# Nanobody swaps against a Sphingobacterium MerR HTH family regulatory protein

Target, a MerR HTH family regulatory protein from Sphingobacterium: MNEHANFGRGKLPPGGEFLWRIIHAEIGKMRTDVTRLLDAWGLQVKTPEPVLRDNNYVMGRIGVSDRTVRRFIQKGELKIHETINKMNYYLDEDVESLRRRYRGN

Starting nanobody, numbered sequentially along the chain: DVQLVESGGGLVQAGGSLGLSCAASGTIYSRNYMGWYRQAPGKQREMVATSSSTGSTYYADSAKGRFTISRDNAKNTVYLQMNSLKPEDTAVYYCNYDVIDSSGDLTDYWGQGTQVTVSS

A model of the two together, with the target as the first chain:
């Protein structure tokens, strides 16, 4: 697994670039999984945590009753992402997709 | 009450095409949302495509570019043209008719479903 060592552009003494690369290779080894973070890839420095919304948010965001939120789940239009303490949570992106379908913005 | 009658399902080879139709009758609402949902054995029902009475359309990612929903408001009928069918499209397809009132309460109606089977 090759690490990308692209440090500094200044003038280095002879051998300085080699040593500098060794130092960065060692840093990379201390972070055992850093080598997958390149290119358009670097746009995801960390996996973003999903934004989660509860029932009350969905009701207010779309302008629907709690009964309607349950119907959306039953119809397969809204997927429960996670249930914590008997409360359902949904991905924000799914709530927004649902809002566009029913409210057209 | 709204009654929905689906037609057009059947057996087709992979890469083939099918057209579905669904006619709504009974108490028809001027603002409504009609659409197609599908359920494969052992899977959750999922939205395929929806069309509002005002002309807005939405597609699931799995349907984009292959399926086209259209509607005829004078006939209260929605159509789903399915092209480039794949075995994973095999499911029972259900027509749906939604109304959401001013209180945010949904009343939805469903057809009996029509089987679409895509052989490899």
């Amino acid at each position: 697994m090759n690490e990308h060592a692209n440090f500094g552009r200044g003038k280095l003494p002879p051998g300085g670039e080699f040593l500098w690369r060794i130092i960065h290779a060692e840093i990379g080894k201390m972070r055992t999984d850093v080598t997958r973070l390149l290119d358009a890839w670097g746009l995801q420095v960390k996996t973003p945590e999903p934004v989660l919304r509860d029932n009350n948010y969905v009701m207010g965001r779309i302008g629907v009753s709690d009964r309607t939120v349950r119907r959306f789940i039953q119809k397969g239009e809204l997927k429960i992402h996670e249930t914590i303490n008997k409360m359902n949570y949904y991905l924000d992106e799914d709530v927004e997709s649902l809002r566009r379908r029913y409210r057209g913005n | 009450d709204v009654q929905l009658v689906e037609s057009g399902g059947g057996l087709v080879q992979a890469g083939g095409s099918l057209g579905l139709s669904c006619a709504a009758s009974g108490t028809i609402y001027s603002r409504n949302y009609m659409g197609w949902y599908r359920q494969a054995p052992g899977k959750q029902r999922e939205m395929v495509a929806t069309s509002s009475s005002t002309g807005s359309t939405y597609y699931a990612d799995s349907a984009k570019g292959r399926f086209t929903i259209s509607r005829d408001n004078a006939k209260n009928t929605v159509y789903l043209q399915m092209n480039s069918l794949k075995p994973e499209d095999t499911a029972v397809y259900y027509c749906n008719y939604d109304v959401i009132d001013s209180s945010g309460d949904l009343t939805d109606y469903w057809g009996q479903g029509t089987q679409v089977t895509v052989s490899s």

All structures and outcomes here come from computational prediction, and real binding may differ.

## Round 1: D98L

Leucine replaces Asp98 in CDR3 of the starting nanobody, the first parent. The aspartate forms a salt bridge with target Lys75 and a hydrogen bond with target Tyr102, while lying near the like-charged target Glu77.

Predicted affinity decreases, and the swap is dropped. The variant cannot be placed reliably on the target. Losing the polar bonds probably costs more than any relief of repulsion returns.

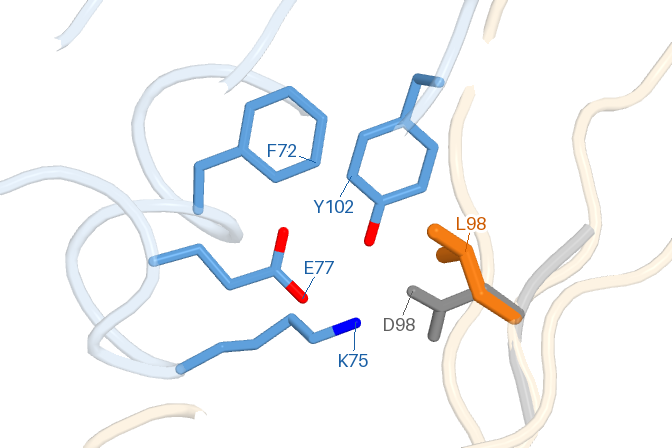
D98L laid onto the parent's pose, with the old side chain gray, the new one orange, and target Phe72, Lys75, Glu77 and Tyr102 blue. In every panel, a dashed line is a polar contact in that particular model; the text follows the consensus of the predictions, so the two can differ.

## Round 2: D98I

The same Asp98, partner of target Lys75 and Tyr102, becomes isoleucine.

The calculation strongly disfavors this swap, so aspartate stays. No dependable binding arrangement emerges. Like leucine, isoleucine offers neither a charge nor a side-chain hydrogen bond, and its branching next to the backbone may be a further handicap.

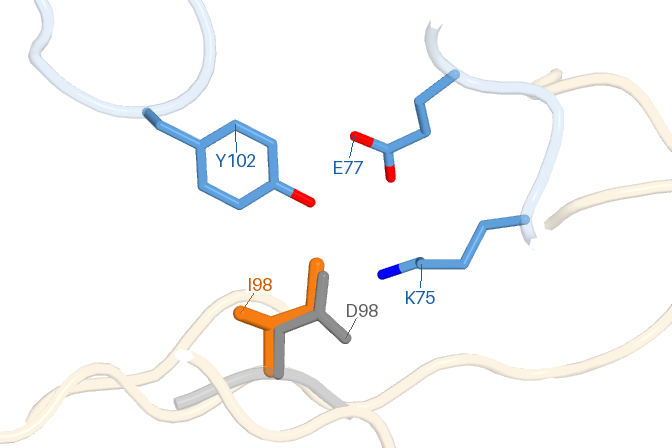
D98I laid onto the parent's pose, with target Lys75, Glu77 and Tyr102.

## Round 3: S103Y

Ser103 in CDR3, which only grazes target Ser65, is swapped for the much larger tyrosine.

Predicted affinity increases, and S103Y joins the parent. The tyrosine makes the same marginal contact as the serine, so the contacts do not explain the gain.

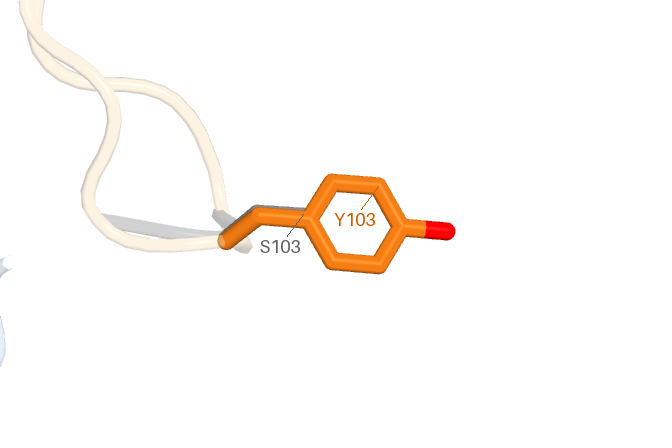
S103Y, with no target residue near enough to be drawn.

## Round 4: D108G

Asp108 in CDR3 makes a salt bridge with Arg71 on a target helix. A swap to glycine removes its side chain.

The variant is expected to be a much weaker binder and is discarded. Its position on the target is uncertain. The missing charge pair is the likely cause, perhaps compounded by a more flexible loop.

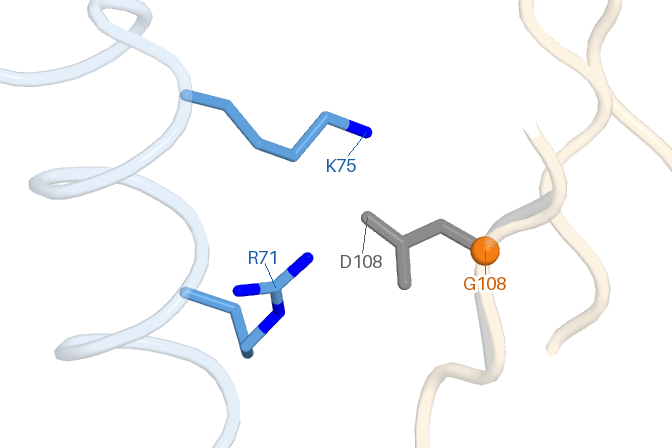
D108G laid onto the parent's pose, with target Arg71 and Lys75.

## Round 5: T54D

Thr54 in CDR2 has no consistent contact with the target and is changed to aspartate.

Predicted affinity is essentially unchanged, and the parent keeps threonine. The aspartate finds no steady partner either, suggesting that extra negative charge does little without a basic residue to pair with.

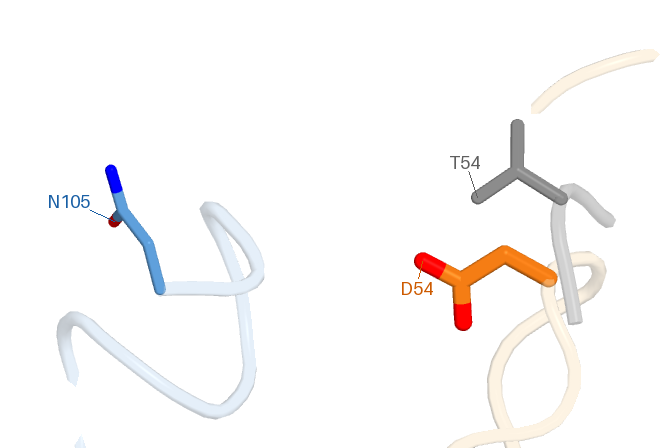
T54D, shown with target Asn105.

## Round 6: N96Q

Asn96 in CDR3 lightly contacts target Lys75 in the current parent. Glutamine keeps the amide and extends it by one methylene group.

This variant underperforms in silico and is set aside. Its modelled placement is too uncertain to assign contacts, though the longer side chain may fit less well beside the lysine.

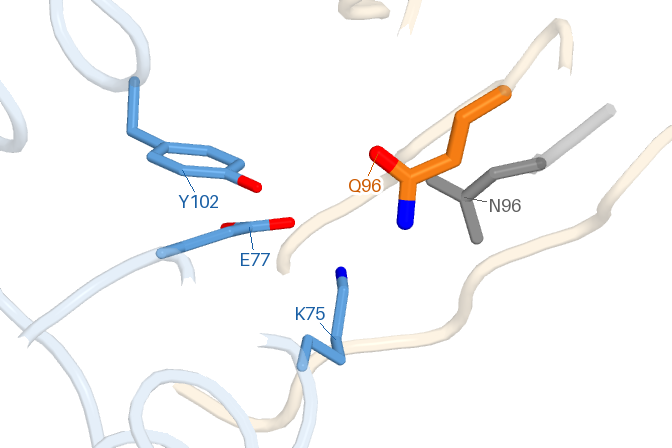
N96Q, shown with target Lys75, Glu77 and Tyr102.

## Round 7: G104H

Histidine replaces Gly104 in CDR3. The glycine's backbone hydrogen bonds to target Ser65, including that residue's backbone, and to target Thr68.

Predicted affinity is lower, so glycine stays. The prediction does not settle on a trustworthy complex. Where the main chains approach this closely, a side chain may crowd the site or restrict a backbone shape that glycine adopts easily.

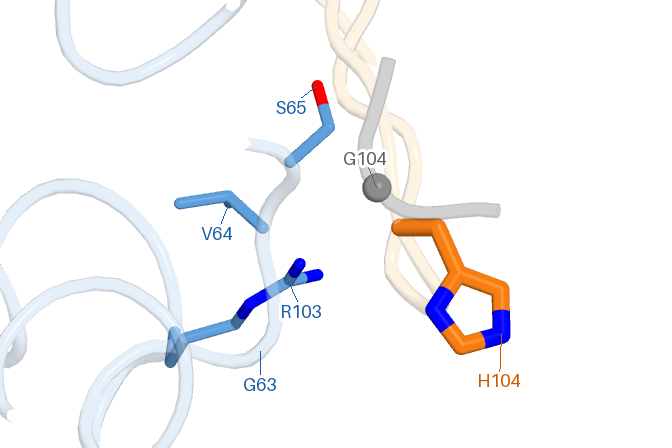
G104H, shown with target Gly63, Val64, Ser65 and Arg103.

## Round 8: Y58S

Tyr58 in CDR2 rests against target Arg100 and Arg101 and hydrogen bonds to the backbone of the former. It is shortened to serine.

The calculation has no clear preference, and the parent retains tyrosine. Serine loses the hydrogen bond and just brushes target Arg101. The tyrosine's contacts therefore seem to contribute less than their appearance suggests.

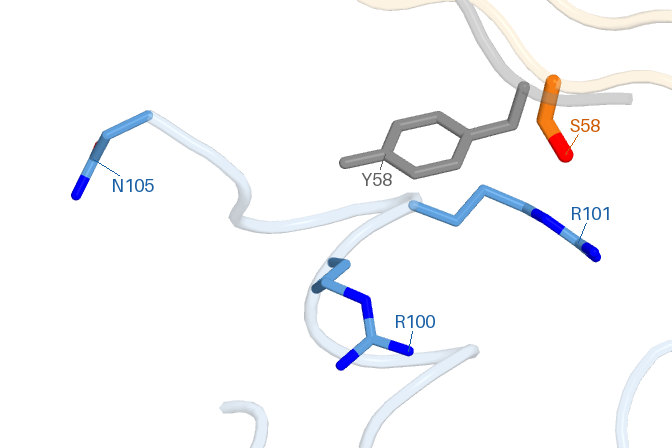
Y58S, shown with target Arg100, Arg101 and Asn105.

## Round 9: L106Y

Leu106 in CDR3 lies against target Thr68 and Arg71, and its backbone hydrogen bonds to that threonine. Tyrosine takes its place.

Predicted affinity decreases sharply, and the swap is rejected. There is no reliable picture of the new contacts. A rigid ring with a polar tip may be hard to accommodate against the target helix.

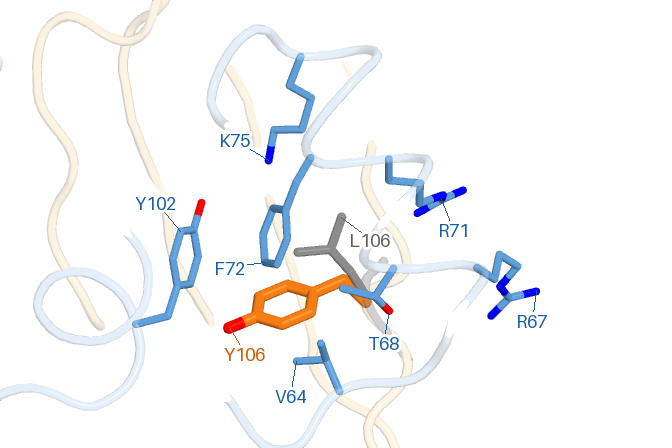
L106Y among target Val64, Arg67, Thr68, Arg71, Phe72, Lys75 and Tyr102.

## Round 10: L106F

Leu106, still seated on target Thr68 and Arg71, now becomes phenylalanine, which is tyrosine without the hydroxyl.

The swap is heavily disfavored by the calculation, leaving the parent as it is. The binding geometry is again unresolved. Since both aromatic residues fare badly, the ring's bulk or shape is a likelier problem than the hydroxyl.

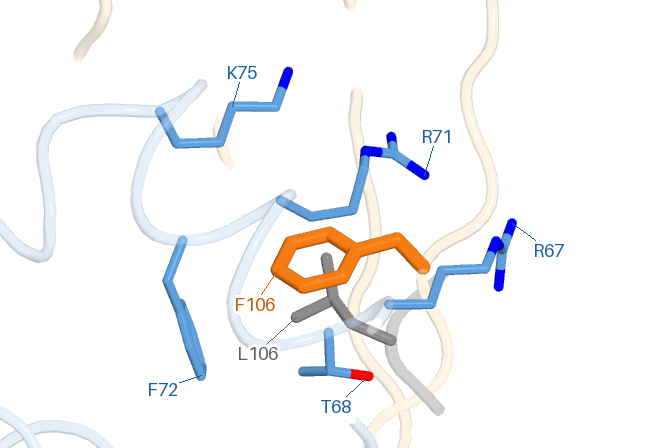
L106F among target Arg67, Thr68, Arg71, Phe72 and Lys75.

## Round 11: L106V

Valine puts a smaller aliphatic side chain where Leu106 meets target Thr68 and Arg71.

This design is expected to be a weaker binder than the parent, though the penalty is smaller than for the aromatics. Leucine stays. The variant has no well-defined placement, but valine may be too short to reach the surface that leucine covers. Together, the swaps here suggest that size and shape matter as well as hydrophobicity.

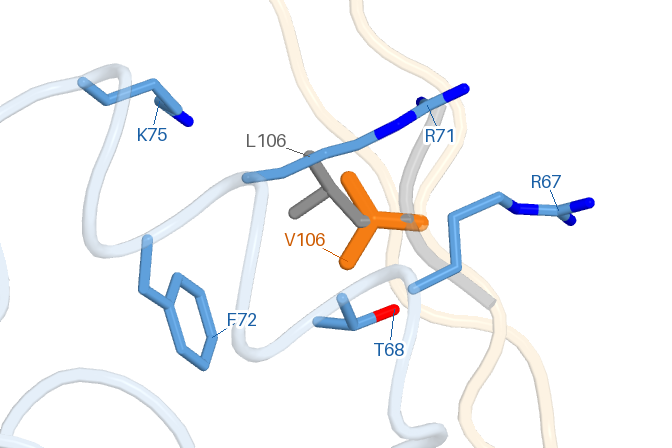
L106V among target Arg67, Thr68, Arg71, Phe72 and Lys75.

## Round 12: Y33R

Tyr33 in CDR1 leans on target Tyr102 and hydrogen bonds to its backbone. It is swapped for arginine.

The variant outperforms the parent in silico, and Y33R is carried forward with S103Y. Arg33 hydrogen bonds to the backbone of target Arg101 and lies against both that residue and target Tyr102. Elsewhere, binder Met47 gains contact with target Glu77, and binder Asp98 and Leu106 now pack against target Tyr102. Arginine's long, flexible chain can deliver a hydrogen bond donor to a backbone carbonyl even on a basic residue, and this may let the wider interface sit more snugly.

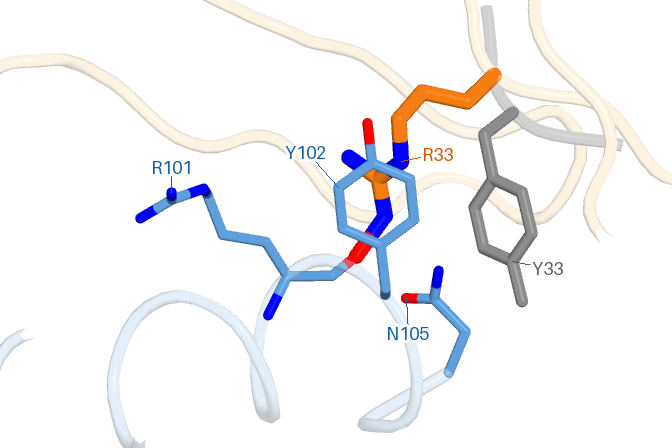
Y33R, shown with target Arg101, Tyr102 and Asn105.

## Round 13: G104N

Asparagine replaces Gly104, whose main chain hydrogen bonds to the backbone of target Ser65 and to target Thr68.

Predicted affinity decreases, and glycine is retained. Asparagine preserves those hydrogen bonds. Binder Ile100 gains contact with target Arg103, while binder Leu106 loses contact with target Tyr102. Taken with the histidine result, this suggests that a side chain here disturbs how CDR3 sits, even when the local bonds survive.

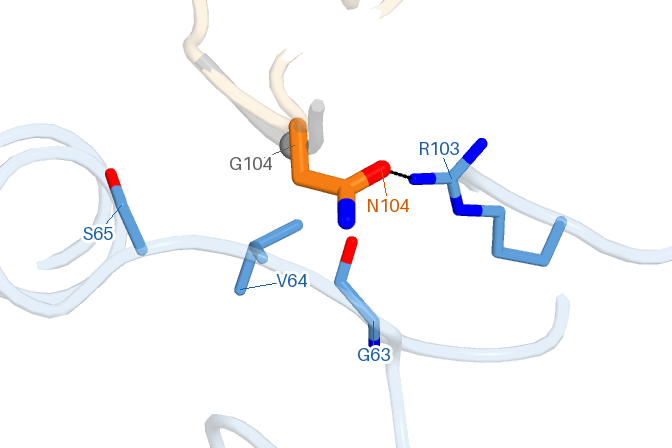
G104N, shown with target Gly63, Val64, Ser65 and Arg103.

## Round 14: D98Q

Asp98 becomes glutamine. In this parent it forms a salt bridge with target Lys75, and both touches and hydrogen bonds to target Tyr102.

Predicted affinity is far lower, so the swap is dropped. The modelled complex is too doubtful to interpret. Glutamine can hydrogen bond, yet like leucine and isoleucine it cannot stand in for aspartate, which points to a need for the negative charge, the compact shape or both.

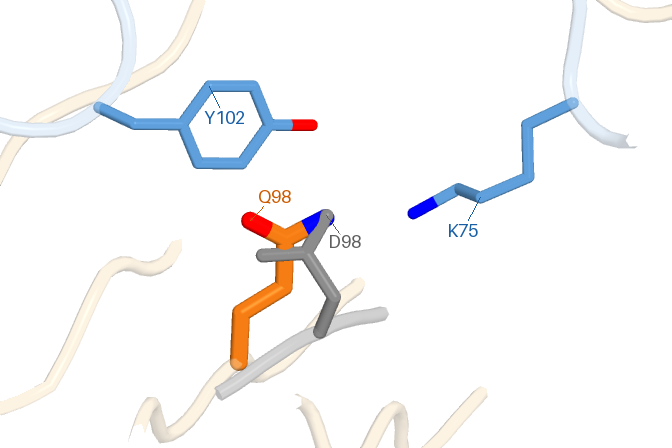
D98Q, shown with target Lys75 and Tyr102.

## Round 15: D108H

Asp108, which now forms salt bridges with target Arg71 and Lys75, is changed to histidine.

The variant underperforms by a wide margin in silico and is not kept. Its fit to the target cannot be established. Histidine and glycine differ greatly in size, but neither is acidic, so lost charge pairing is the simplest reading of both results.

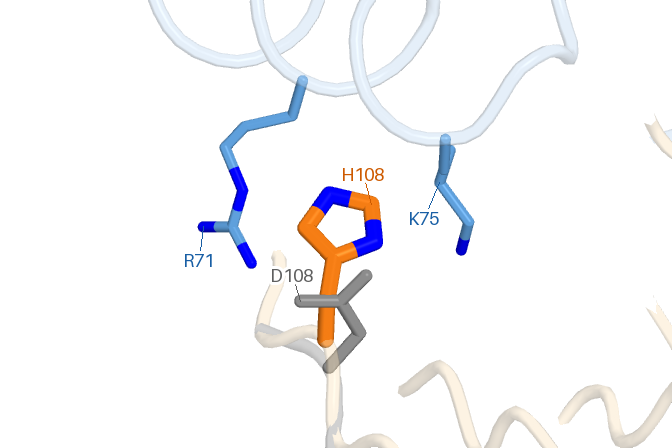
D108H laid onto the parent's pose, with target Arg71 and Lys75.

## Round 16: Y58R

Arginine replaces Tyr58, the CDR2 residue that contacts target Arg100 and Arg101 and hydrogen bonds to the former's backbone.

The calculation strongly disfavors the swap, and tyrosine stays. The nanobody shifts on the target. Arg58 forms a salt bridge with target Glu77, hydrogen bonds to the backbones of target Gly76 and Glu77, and lies against the like-charged target Arg101. Binder Arg31 gains a hydrogen bond to the backbone of target Arg103, and binder Ser56 meets target Arg101.

In exchange, binder Arg33 loses its backbone bond to target Arg101 and ends up near that residue's charge, while framework Tyr37 and Met47 lose their packing against target Glu77. Since serine is tolerated here, the harm probably comes from what arginine introduces: repulsion and a displaced interface that outweigh the new bonds.

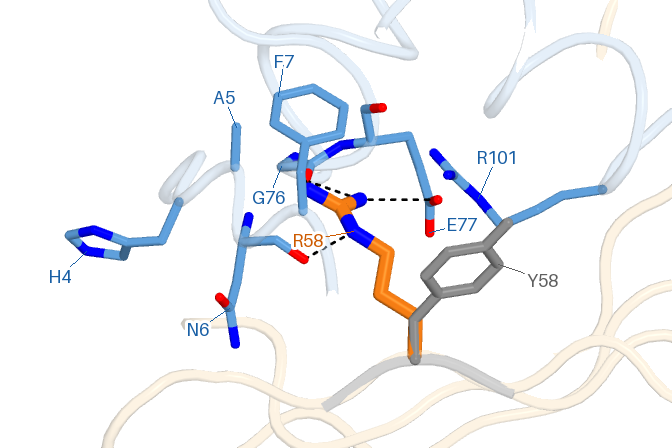
Y58R with the parent laid onto the new pose, showing target His4, Ala5, Asn6, Phe7, Gly76, Glu77 and Arg101.

## Round 17: I100L

Ile100 in CDR3 sits against target Val64 and Tyr102. Leucine has the same size but branches one carbon farther from the backbone.

Predicted affinity is higher, and I100L enters the parent. Leu100 keeps the existing contacts and also reaches target Arg103. Binder Leu106 loses a backbone hydrogen bond to target Arg67, and binder Asp98 comes near the like-charged target Glu77. A better hydrophobic fit plausibly outweighs these costs.

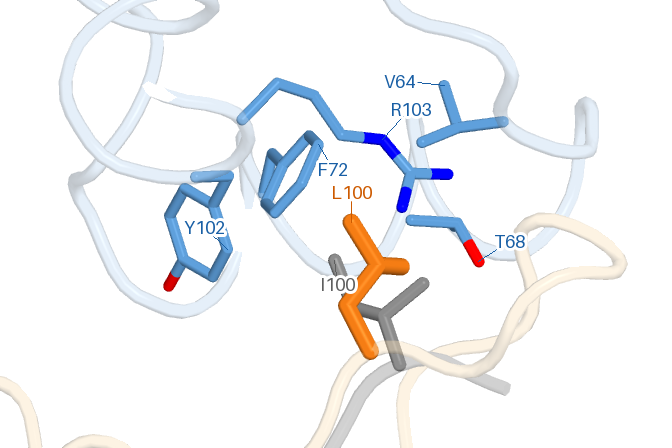
I100L among target Val64, Thr68, Phe72, Tyr102 and Arg103.

## Y33R/I100L/S103Y

The best design overall carries Y33R/I100L/S103Y. Its predicted affinity is much higher than that of the starting nanobody, and confidence in its modelled interface is moderate.

Final sequence: DVQLVESGGGLVQAGGSLGLSCAASGTIYSRNRMGWYRQAPGKQREMVATSSSTGSTYYADSAKGRFTISRDNAKNTVYLQMNSLKPEDTAVYYCNYDVLDSYGDLTDYWGQGTQVTVSS

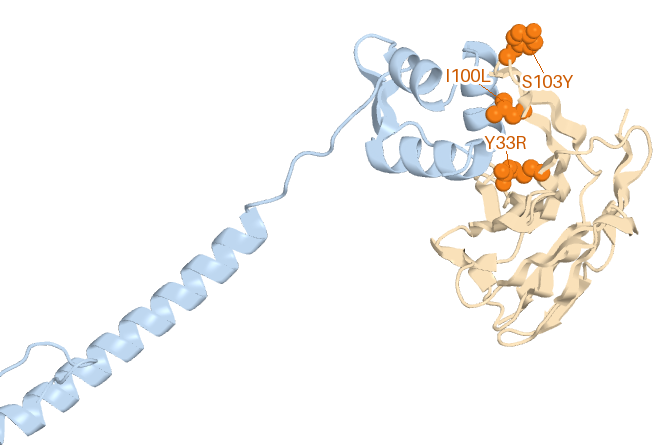
The whole final complex, with the target pale blue, the binder pale orange and the Y33R/I100L/S103Y side chains as orange spheres.

## What the predictions favor against this target

CDR3 carries most of the modelled interface. The predictions favor aspartate at binder positions 98 and 108, facing the target helix that bears Arg71 and Lys75. Binder Asn96, preferred over glutamine, hydrogen bonds to the same lysine. Framework Tyr37, Met47 and Trp110 cover the patch around target Lys75 and Glu77, although their importance is untested.

For packing, the calculation prefers leucine at binder position 106, against target Thr68, Phe72 and Tyr102, and at position 100, against target Val64, Tyr102 and Arg103. It favors glycine at binder position 104, where the backbone meets target Ser65, and arginine at position 33, which reaches the backbone of target Arg101. Tyrosine is favored at binder position 103 for no evident structural reason, while T54D and Y58S make little difference.

The predictions argue against removing the charge of binder Asp98 or Asp108, giving Gly104 a side chain, or replacing Leu106 with an aromatic residue or valine. They also disfavor arginine at binder position 58, where a new salt bridge comes with like-charge crowding and lost contacts elsewhere.